# Substitutions in a minibinder against a PsbP C-terminal domain-containing protein

The target is the PsbP C-terminal domain-containing protein from *Nocardioides gansuensis*.

Target sequence: MAATAACVVLLGGCTSGGADGPPAGVPGGETATTEADSVAPTSEPNEGTPSVEPADGKLYEMESSRFRLPKKWYVTSGSASGQMAAYALPSLTMTARDWPDLASETEYMAAETLKERQKGGKYRRVEDIELPICSAYQIVGHNRADDEYEIVVGCTARGRQYHYSFATGEGGDEVIRPVMESIFASMEWD

Starting binder sequence: LKRGGVTEEEAIEAIATLEEEFAKHGQLPLFERRQRFLERNGISEEVQYEFMLDQYEDMLASQ

Here is the predicted structure of the unmutated complex.
Amino acid sequence: MAATAACVVLLGGCTSGGADGPPAGVPGGETATTEADSVAPTSEPNEGTPSVEPADGKLYEMESSRFRLPKKWYVTSGSASGQMAAYALPSLTMTARDWPDLASETEYMAAETLKERQKGGKYRRVEDIELPICSAYQIVGHNRADDEYEIVVGCTARGRQYHYSFATGEGGDEVIRPVMESIFASMEWD
Amino acid sequence: LKRGGVTEEEAIEAIATLEEEFAKHGQLPLFERRQRFLERNGISEEVQYEFMLDQYEDMLASQ
């Protein structure tokens, strides 16, 4: 893995090509901080069914999103890599990826993910999940070598790839889906 | 075994050491299952190492 060079950082956080930002000479680039314009996120989260309460355990921050895990879940300590993994005993696991991707489209990711998963198990694409940032594909199935049920959800949006996988070694959809839904209910995307 | 700051090559070696430790505790199938899950989801060896180290420490703490 090549380290990101500082030269990319010369542009990082900065501009989209054009004119910019004066803050270059100051430490840290400040932008005026919170100028959070009171954004009015009028988009409605999802029409999902579940009235599952949002997960309320540890908050995990990714590069452009954040979510909570349920209590008694353990997560790797790295946080700025655009990827993470977490687990709960006895057999629940999760991964997430949130990183730049200007080339892929959601349907391409869905087809490639399904094809790859079908090499090792019985997987099928089912109804998409509507997230605030995208309509995400959902692939479900059972990995043969490890005897695990898995749900894989992902999309590209805003120049980034988002990919989430949830698995359980005991039980199946009825075990892992409420967990997945509670995590998504807690999630916010920049 | 260190936390943080490891290179990919160091992580690969440390993961192999953790595999042996899991095997000593009768948990090799768990180790292999988790490693395969992480790999099929594209998780880097550095994050794999942190994940497996956390599990190993939890396993020890529960004895």

All structures and binding effects here are computed predictions, so experiments might show something different.

## p.Asp54Asn

Binder Asp54, in helix 3, hydrogen-bonds through its backbone to target Tyr87. Replacing it with asparagine is predicted to be beneficial, and the mutant becomes the incumbent, the best design so far and the basis for further substitutions. Asn54 hydrogen-bonds to the backbone of target Val75, while binder Glu50 gains a hydrogen bond to target Ser77. The amide probably helps because, unlike a carboxylate, it can donate to a backbone carbonyl.

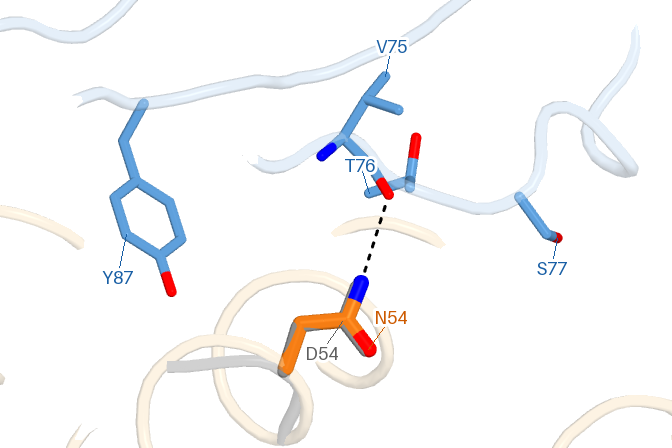
The p.Asp54Asn site, with the old side chain gray, the new one orange, and target Val75, Thr76, Ser77 and Tyr87 blue. Dashes in these pictures mark polar contacts in a single prediction; the description keeps to bonds found in a majority of the models.

## p.Glu8Arg + p.Glu50Asp

Binder Glu8, in helix 1, has no stable target contact, whereas Glu50, in helix 3, rests against target Thr76 and Ser77 and hydrogen-bonds to the latter. The double mutant is predicted to bind more tightly and becomes the incumbent. Asp50 still touches Thr76 and bonds to Ser77, and adds hydrogen bonding to target Tyr74, while Arg8 stays unengaged. The shorter acid may fit this loop better, although neither substitution is tested alone.

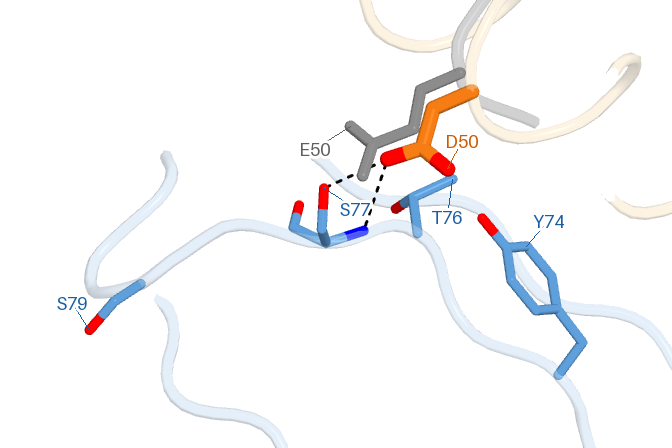
The p.Glu50Asp site with target Tyr74, Thr76, Ser77 and Ser79.

## p.Arg40Gln

Binder Arg40, in helix 2, forms salt bridges with target Asp146, Glu148 and Glu150. It also lies against target Asn143 and the like-charged Arg117, to which its backbone hydrogen-bonds. Glutamine is predicted to be strongly deleterious. The mutant cannot be placed reliably on the target, plausibly because a neutral amide cannot balance the acidic cluster.

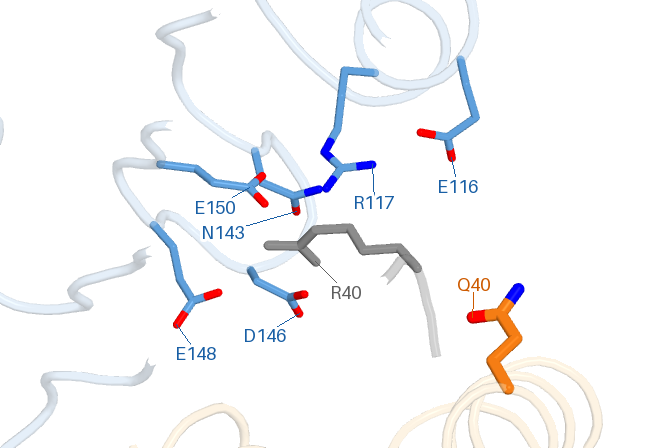
The p.Arg40Gln substitution overlaid on the incumbent's pose, near target Arg117, Asp146, Glu148 and Glu150.

## p.Arg34His

Binder Arg34, in helix 2, leans on target Thr93. With histidine, predicted binding is greatly reduced, and no dependable binding mode emerges. Arginine's reach or charge may matter, but the Thr93 contact alone does not explain so large an effect.

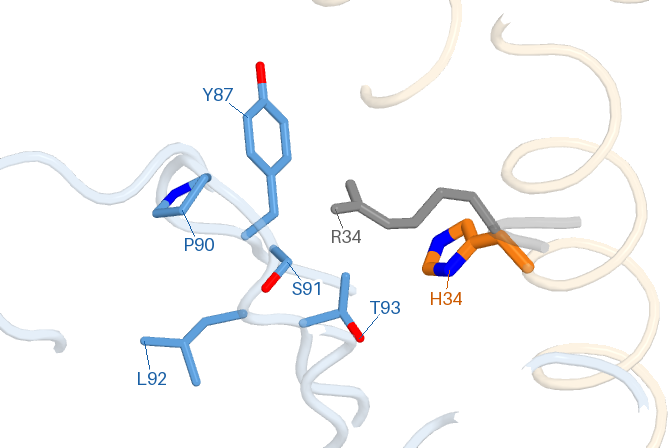
The p.Arg34His substitution overlaid on the incumbent's pose, near target Pro90, Ser91, Leu92 and Thr93.

## p.Glu45Tyr + p.Gln55Met

In binder helix 3, Glu45 makes no lasting target contact, while Gln55 touches target Tyr87 and bonds to it through its own backbone. Together these substitutions are expected to enhance affinity, and both pass into the incumbent.

Met55 preserves the Tyr87 contacts, and Tyr45 finds no steady partner. Binder Ser44 gains a hydrogen bond to target Gln83, and binder Phe51 and Asp58 now touch target Thr93 and Leu89, respectively. Losses include the salt bridge from binder Arg40 to target Glu148. Nonpolar methionine may suit the aromatic ring, but its contribution cannot be separated from that of Tyr45.

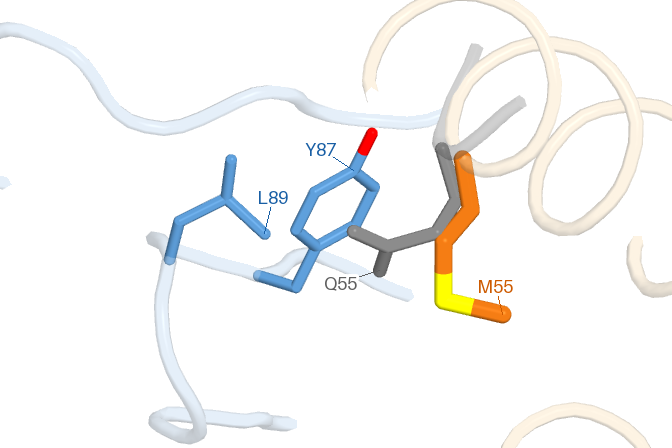
The p.Gln55Met site with target Tyr87 and Leu89.

## p.Glu46Gln

Binder Glu46, in helix 3, has no persistent partner on the target. Removing its charge is predicted to be neutral, so the incumbent stays. Gln46 is equally unengaged, which probably explains the indifference.

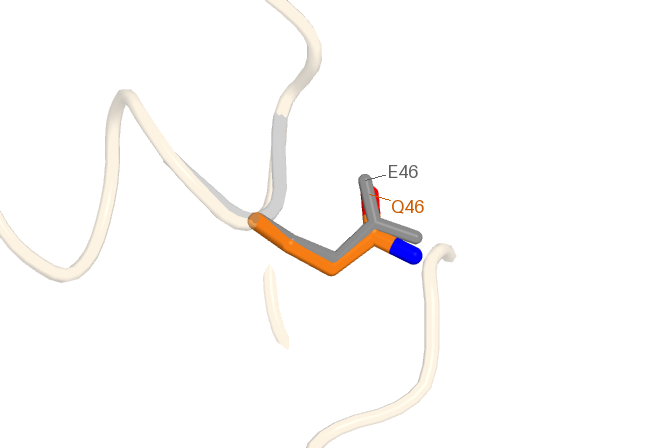
The p.Glu46Gln site, with the incumbent overlaid on the mutant's pose and no target residue near enough to draw.

## p.Arg40Ala

Binder Arg40 now pairs with target Asp146 and Glu150. The alanine mutant is expected to be a far weaker binder. Ala40 only grazes target Arg117, and the salt bridges disappear. As with glutamine, the likely cost is the loss of a far-reaching positive charge.

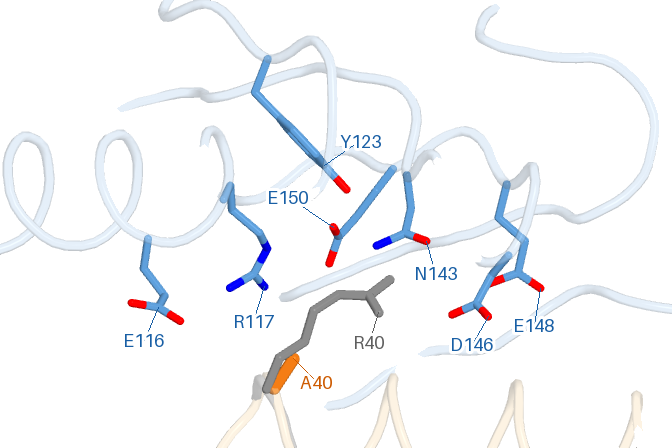
The p.Arg40Ala site with target Arg117, Asn143, Asp146 and Glu150.

## p.Gly5Asn

Gly5 lies in a binder loop without steady target contact. Asparagine leaves predicted binding unchanged and is not kept. It makes no stable contact either, suggesting that this position contributes little to recognition.

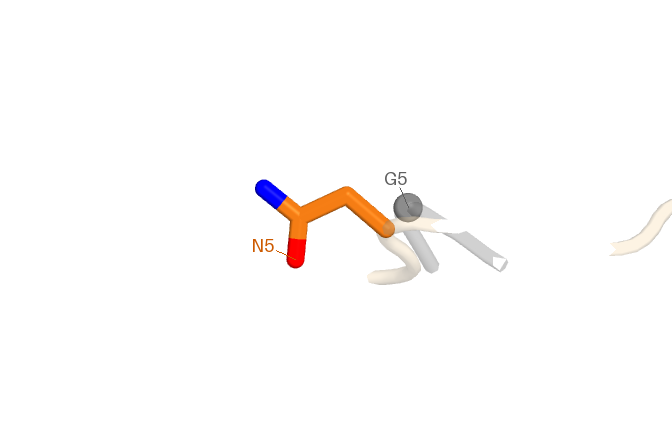
The p.Gly5Asn site, with no target residue close enough to show.

## p.Phe37Thr + p.Asp50Gln

Binder Phe37, in helix 2, covers the target strand residues Thr93, Thr95, Ser165 and Ala167, while binder Asp50 hydrogen-bonds to target Tyr74 and Ser77. This mutant is predicted to bind much more weakly. Thr37 retains only Thr93 from that patch and bonds to target Glu148. Gln50 touches target Thr76 but lacks the aspartate's hydrogen bonds. Either substitution, or both, could be responsible.

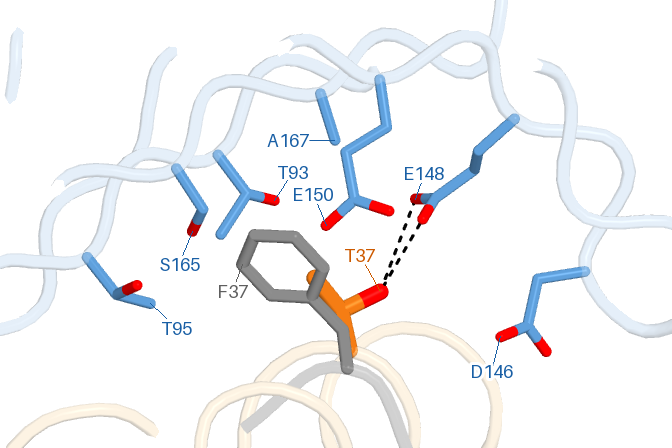
The p.Phe37Thr site with target Thr93, Thr95, Glu148, Ser165 and Ala167.

## p.Asn41Thr

Binder Asn41, in helix 2, contacts target Thr95 and hydrogen-bonds to target Arg117, His163 and, through its own backbone, Arg97. Threonine is expected to reduce affinity sharply. The modelled complex is too uncertain to interpret, but a short, branched side chain probably cannot reproduce the amide's network.

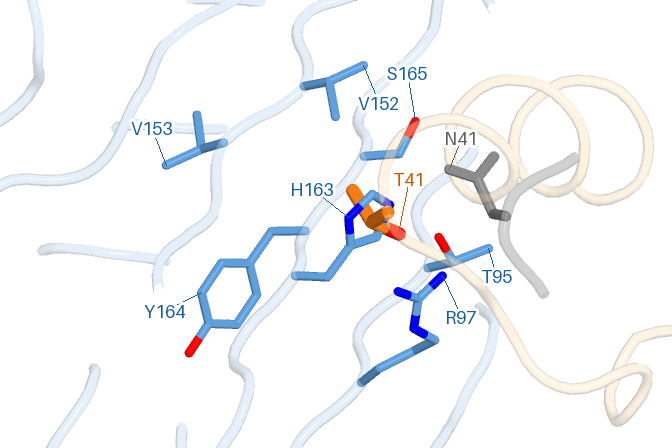
The p.Asn41Thr substitution overlaid on the incumbent's pose, near target Thr95, Arg97 and His163.

## p.Val47Leu

Binder Val47, in helix 3, nestles against target Thr76, Gln83 and Met84. Leucine is predicted to be neutral and is not adopted. The binder shifts, leaving Leu47 against Gln83 alone, while binder Gly42 and Ile43 also engage that residue and Arg40 regains target Glu148. These gains may offset the lost packing.

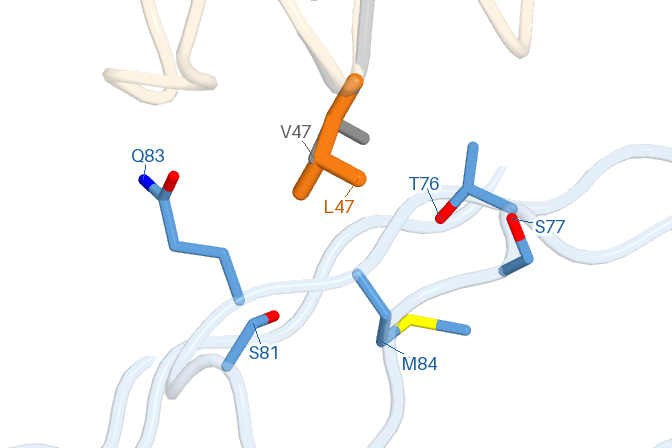
The p.Val47Leu site with target Thr76, Gln83 and Met84, the incumbent overlaid on the mutant's pose.

## p.Phe37Leu

Here leucine replaces the ring of binder Phe37, which spans target Thr93, Thr95, Ser165 and Ala167. Predicted binding is essentially unchanged, and the incumbent stands. Leu37 keeps only the Thr93 contact, so neither aromaticity nor full coverage of the patch appears essential.

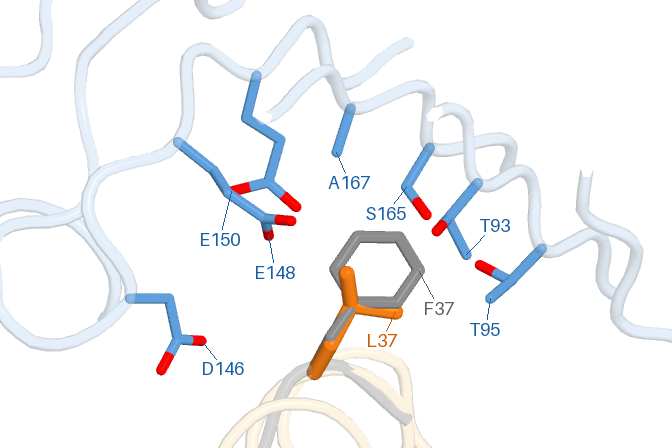
The p.Phe37Leu site with target Thr93, Thr95, Ser165 and Ala167.

## p.Arg40Trp

Tryptophan takes the place of binder Arg40, the salt-bridge partner of target Asp146 and Glu150. The substitution is predicted to be highly deleterious. Trp40 lies against target Arg117, Gly120, Tyr123 and Asn143 and hydrogen-bonds to Glu150, but forms no salt bridge. Taken with glutamine and alanine, this suggests that neither bulk nor hydrogen bonding can replace the charge.

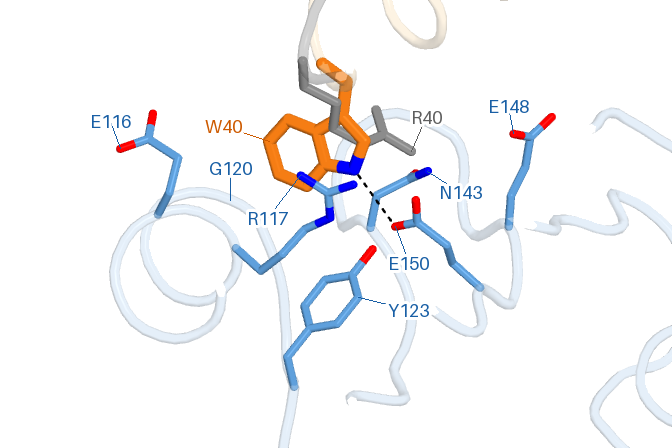
The p.Arg40Trp site with target Arg117, Gly120, Tyr123, Asn143 and Glu150.

## p.Glu21Leu + p.Asp58Leu

Binder Glu21, in helix 1, lacks a stable target contact. Asp58, in helix 3, touches target Tyr87 and Leu89 and hydrogen-bonds to the tyrosine. The pair of leucines is predicted to be neutral and is not carried forward. Leu21 remains unengaged, while Leu58 exchanges the hydrogen bond for added packing against target Tyr74, possibly an even trade.

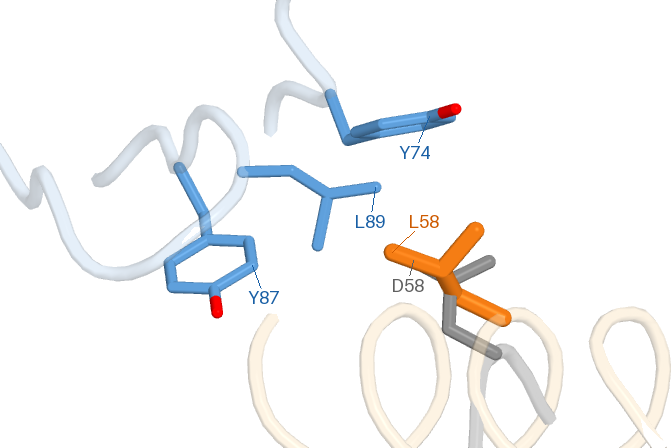
The p.Asp58Leu site with target Tyr74, Tyr87 and Leu89.

## p.Gly42Gln + p.Val47Leu

Gly42, in a binder loop, just brushes target Gln83, Arg97 and Trp99, and binder Val47 meets target Thr76, Gln83 and Met84. Predicted binding is about the same for this mutant, so the incumbent remains. The Gln42 backbone bonds to Gln83, and Leu47 touches Thr76 and Gln83, but binder Ser44 loses a hydrogen bond to Gln83. The contacts seem to be redistributed without net gain.

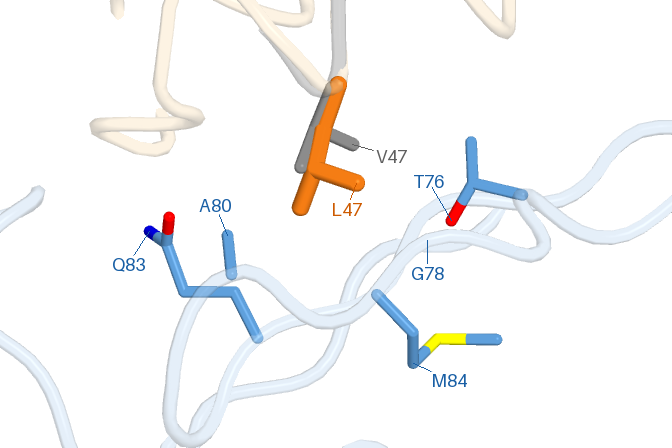
The p.Val47Leu site with target Thr76, Gln83 and Met84, the incumbent superposed on the double mutant's pose.

## p.Val47Ala

This substitution trims binder Val47 where it meets target Thr76, Gln83 and Met84. It is expected to reduce affinity greatly. Ala47 touches target Gly78 instead, and binder Phe37 and Phe51 each lose some packing. Since leucine is tolerated, the site probably needs a minimum of nonpolar bulk.

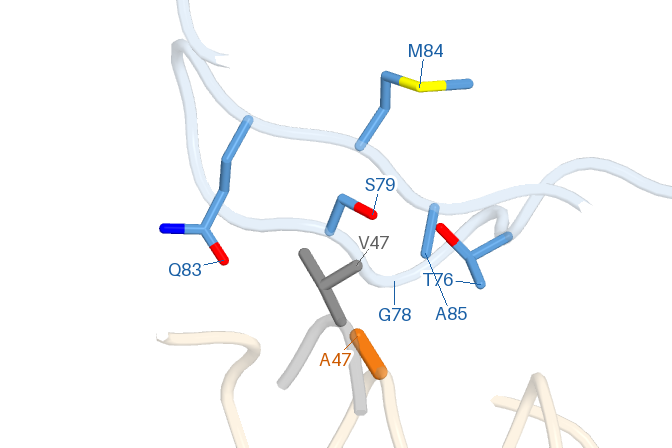
The p.Val47Ala site with target Thr76, Gly78, Gln83 and Met84.

## p.Ile43His

Ile43, in the loop between binder helices 2 and 3, rests on target Thr95. The histidine mutant is predicted to bind far more weakly. Its position on the target is uncertain, but a flat, polar ring may be a poor replacement for aliphatic packing against this strand.

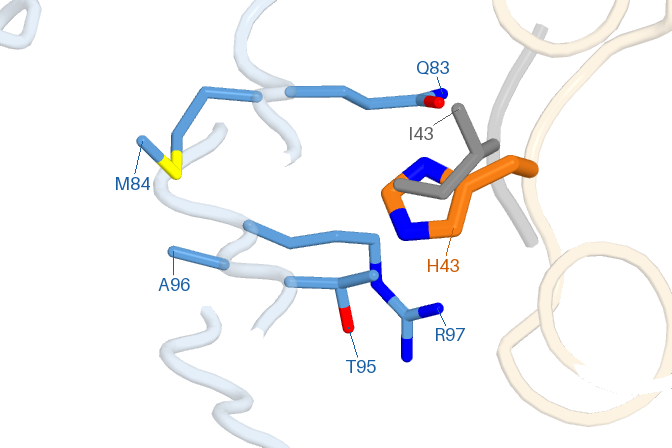
The p.Ile43His site with target Gln83, Met84, Thr95 and Arg97.

## p.Phe37Ile

Binder Phe37, lying across target Thr93, Thr95, Ser165 and Ala167, becomes isoleucine. Predicted binding is severely reduced. Ile37 touches target Thr93 and Glu148, binder Arg34 loses its salt bridge to Glu148, and binder Asn54 and Met55 lose hydrogen bonds to target Tyr87. Because the equally sized leucine is tolerated, branching at the β-carbon is a likely cause. Threonine shares that shape, although it is tested only alongside another substitution.

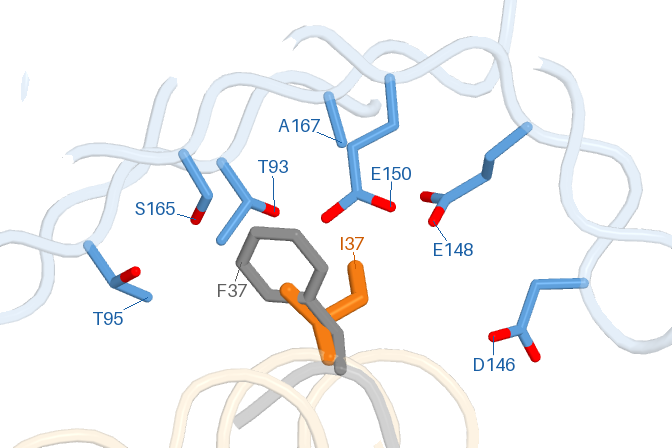
The p.Phe37Ile site with target Thr93, Thr95, Glu148, Ser165 and Ala167.

## The resulting design and what the target wants

The best design carries p.Glu8Arg + p.Glu45Tyr + p.Glu50Asp + p.Asp54Asn + p.Gln55Met. Its interface is modelled with confidence, and it is expected to be a much stronger binder than the starting design.

Final binder sequence: LKRGGVTREEAIEAIATLEEEFAKHGQLPLFERRQRFLERNGISYEVQYDFMLNMYEDMLASQ

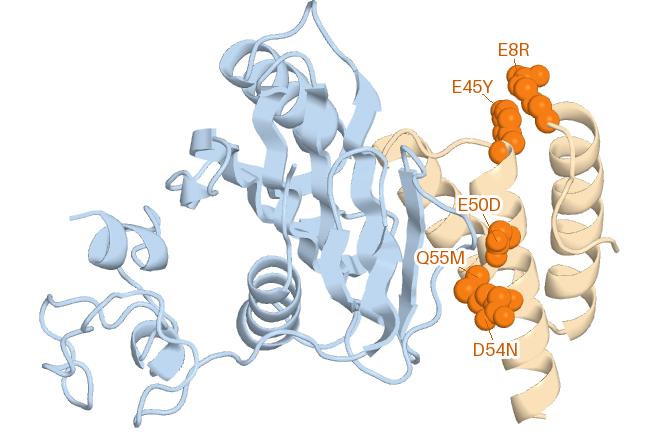
The whole final complex, with the target pale blue, the binder pale orange and the substituted side chains as orange spheres.

On binder helix 2, the predictions favor Arg40 facing the target's acidic Asp146 and Glu150, Arg34 beside target Thr93 and Glu148, and the hydrogen-bonding amide of Asn41. Against the target's strands they favor nonpolar binder side chains: phenylalanine or leucine at 37, isoleucine at 43, and valine or leucine at 47. Binder Phe51 also packs broadly there, but is never varied.

Along binder helix 3, the predictions favor Asn54 near target Tyr74 and Tyr87. They also support a short acid at 50 and methionine at 55, though each only as part of a pair of substitutions. Binder positions 5, 21, 42, 46 and 58 appear tolerant of the changes tried. The predictions argue against removing the charge at 40, β-branching at 37, threonine at 41, histidine at 34 or 43, and shrinking 47 to alanine.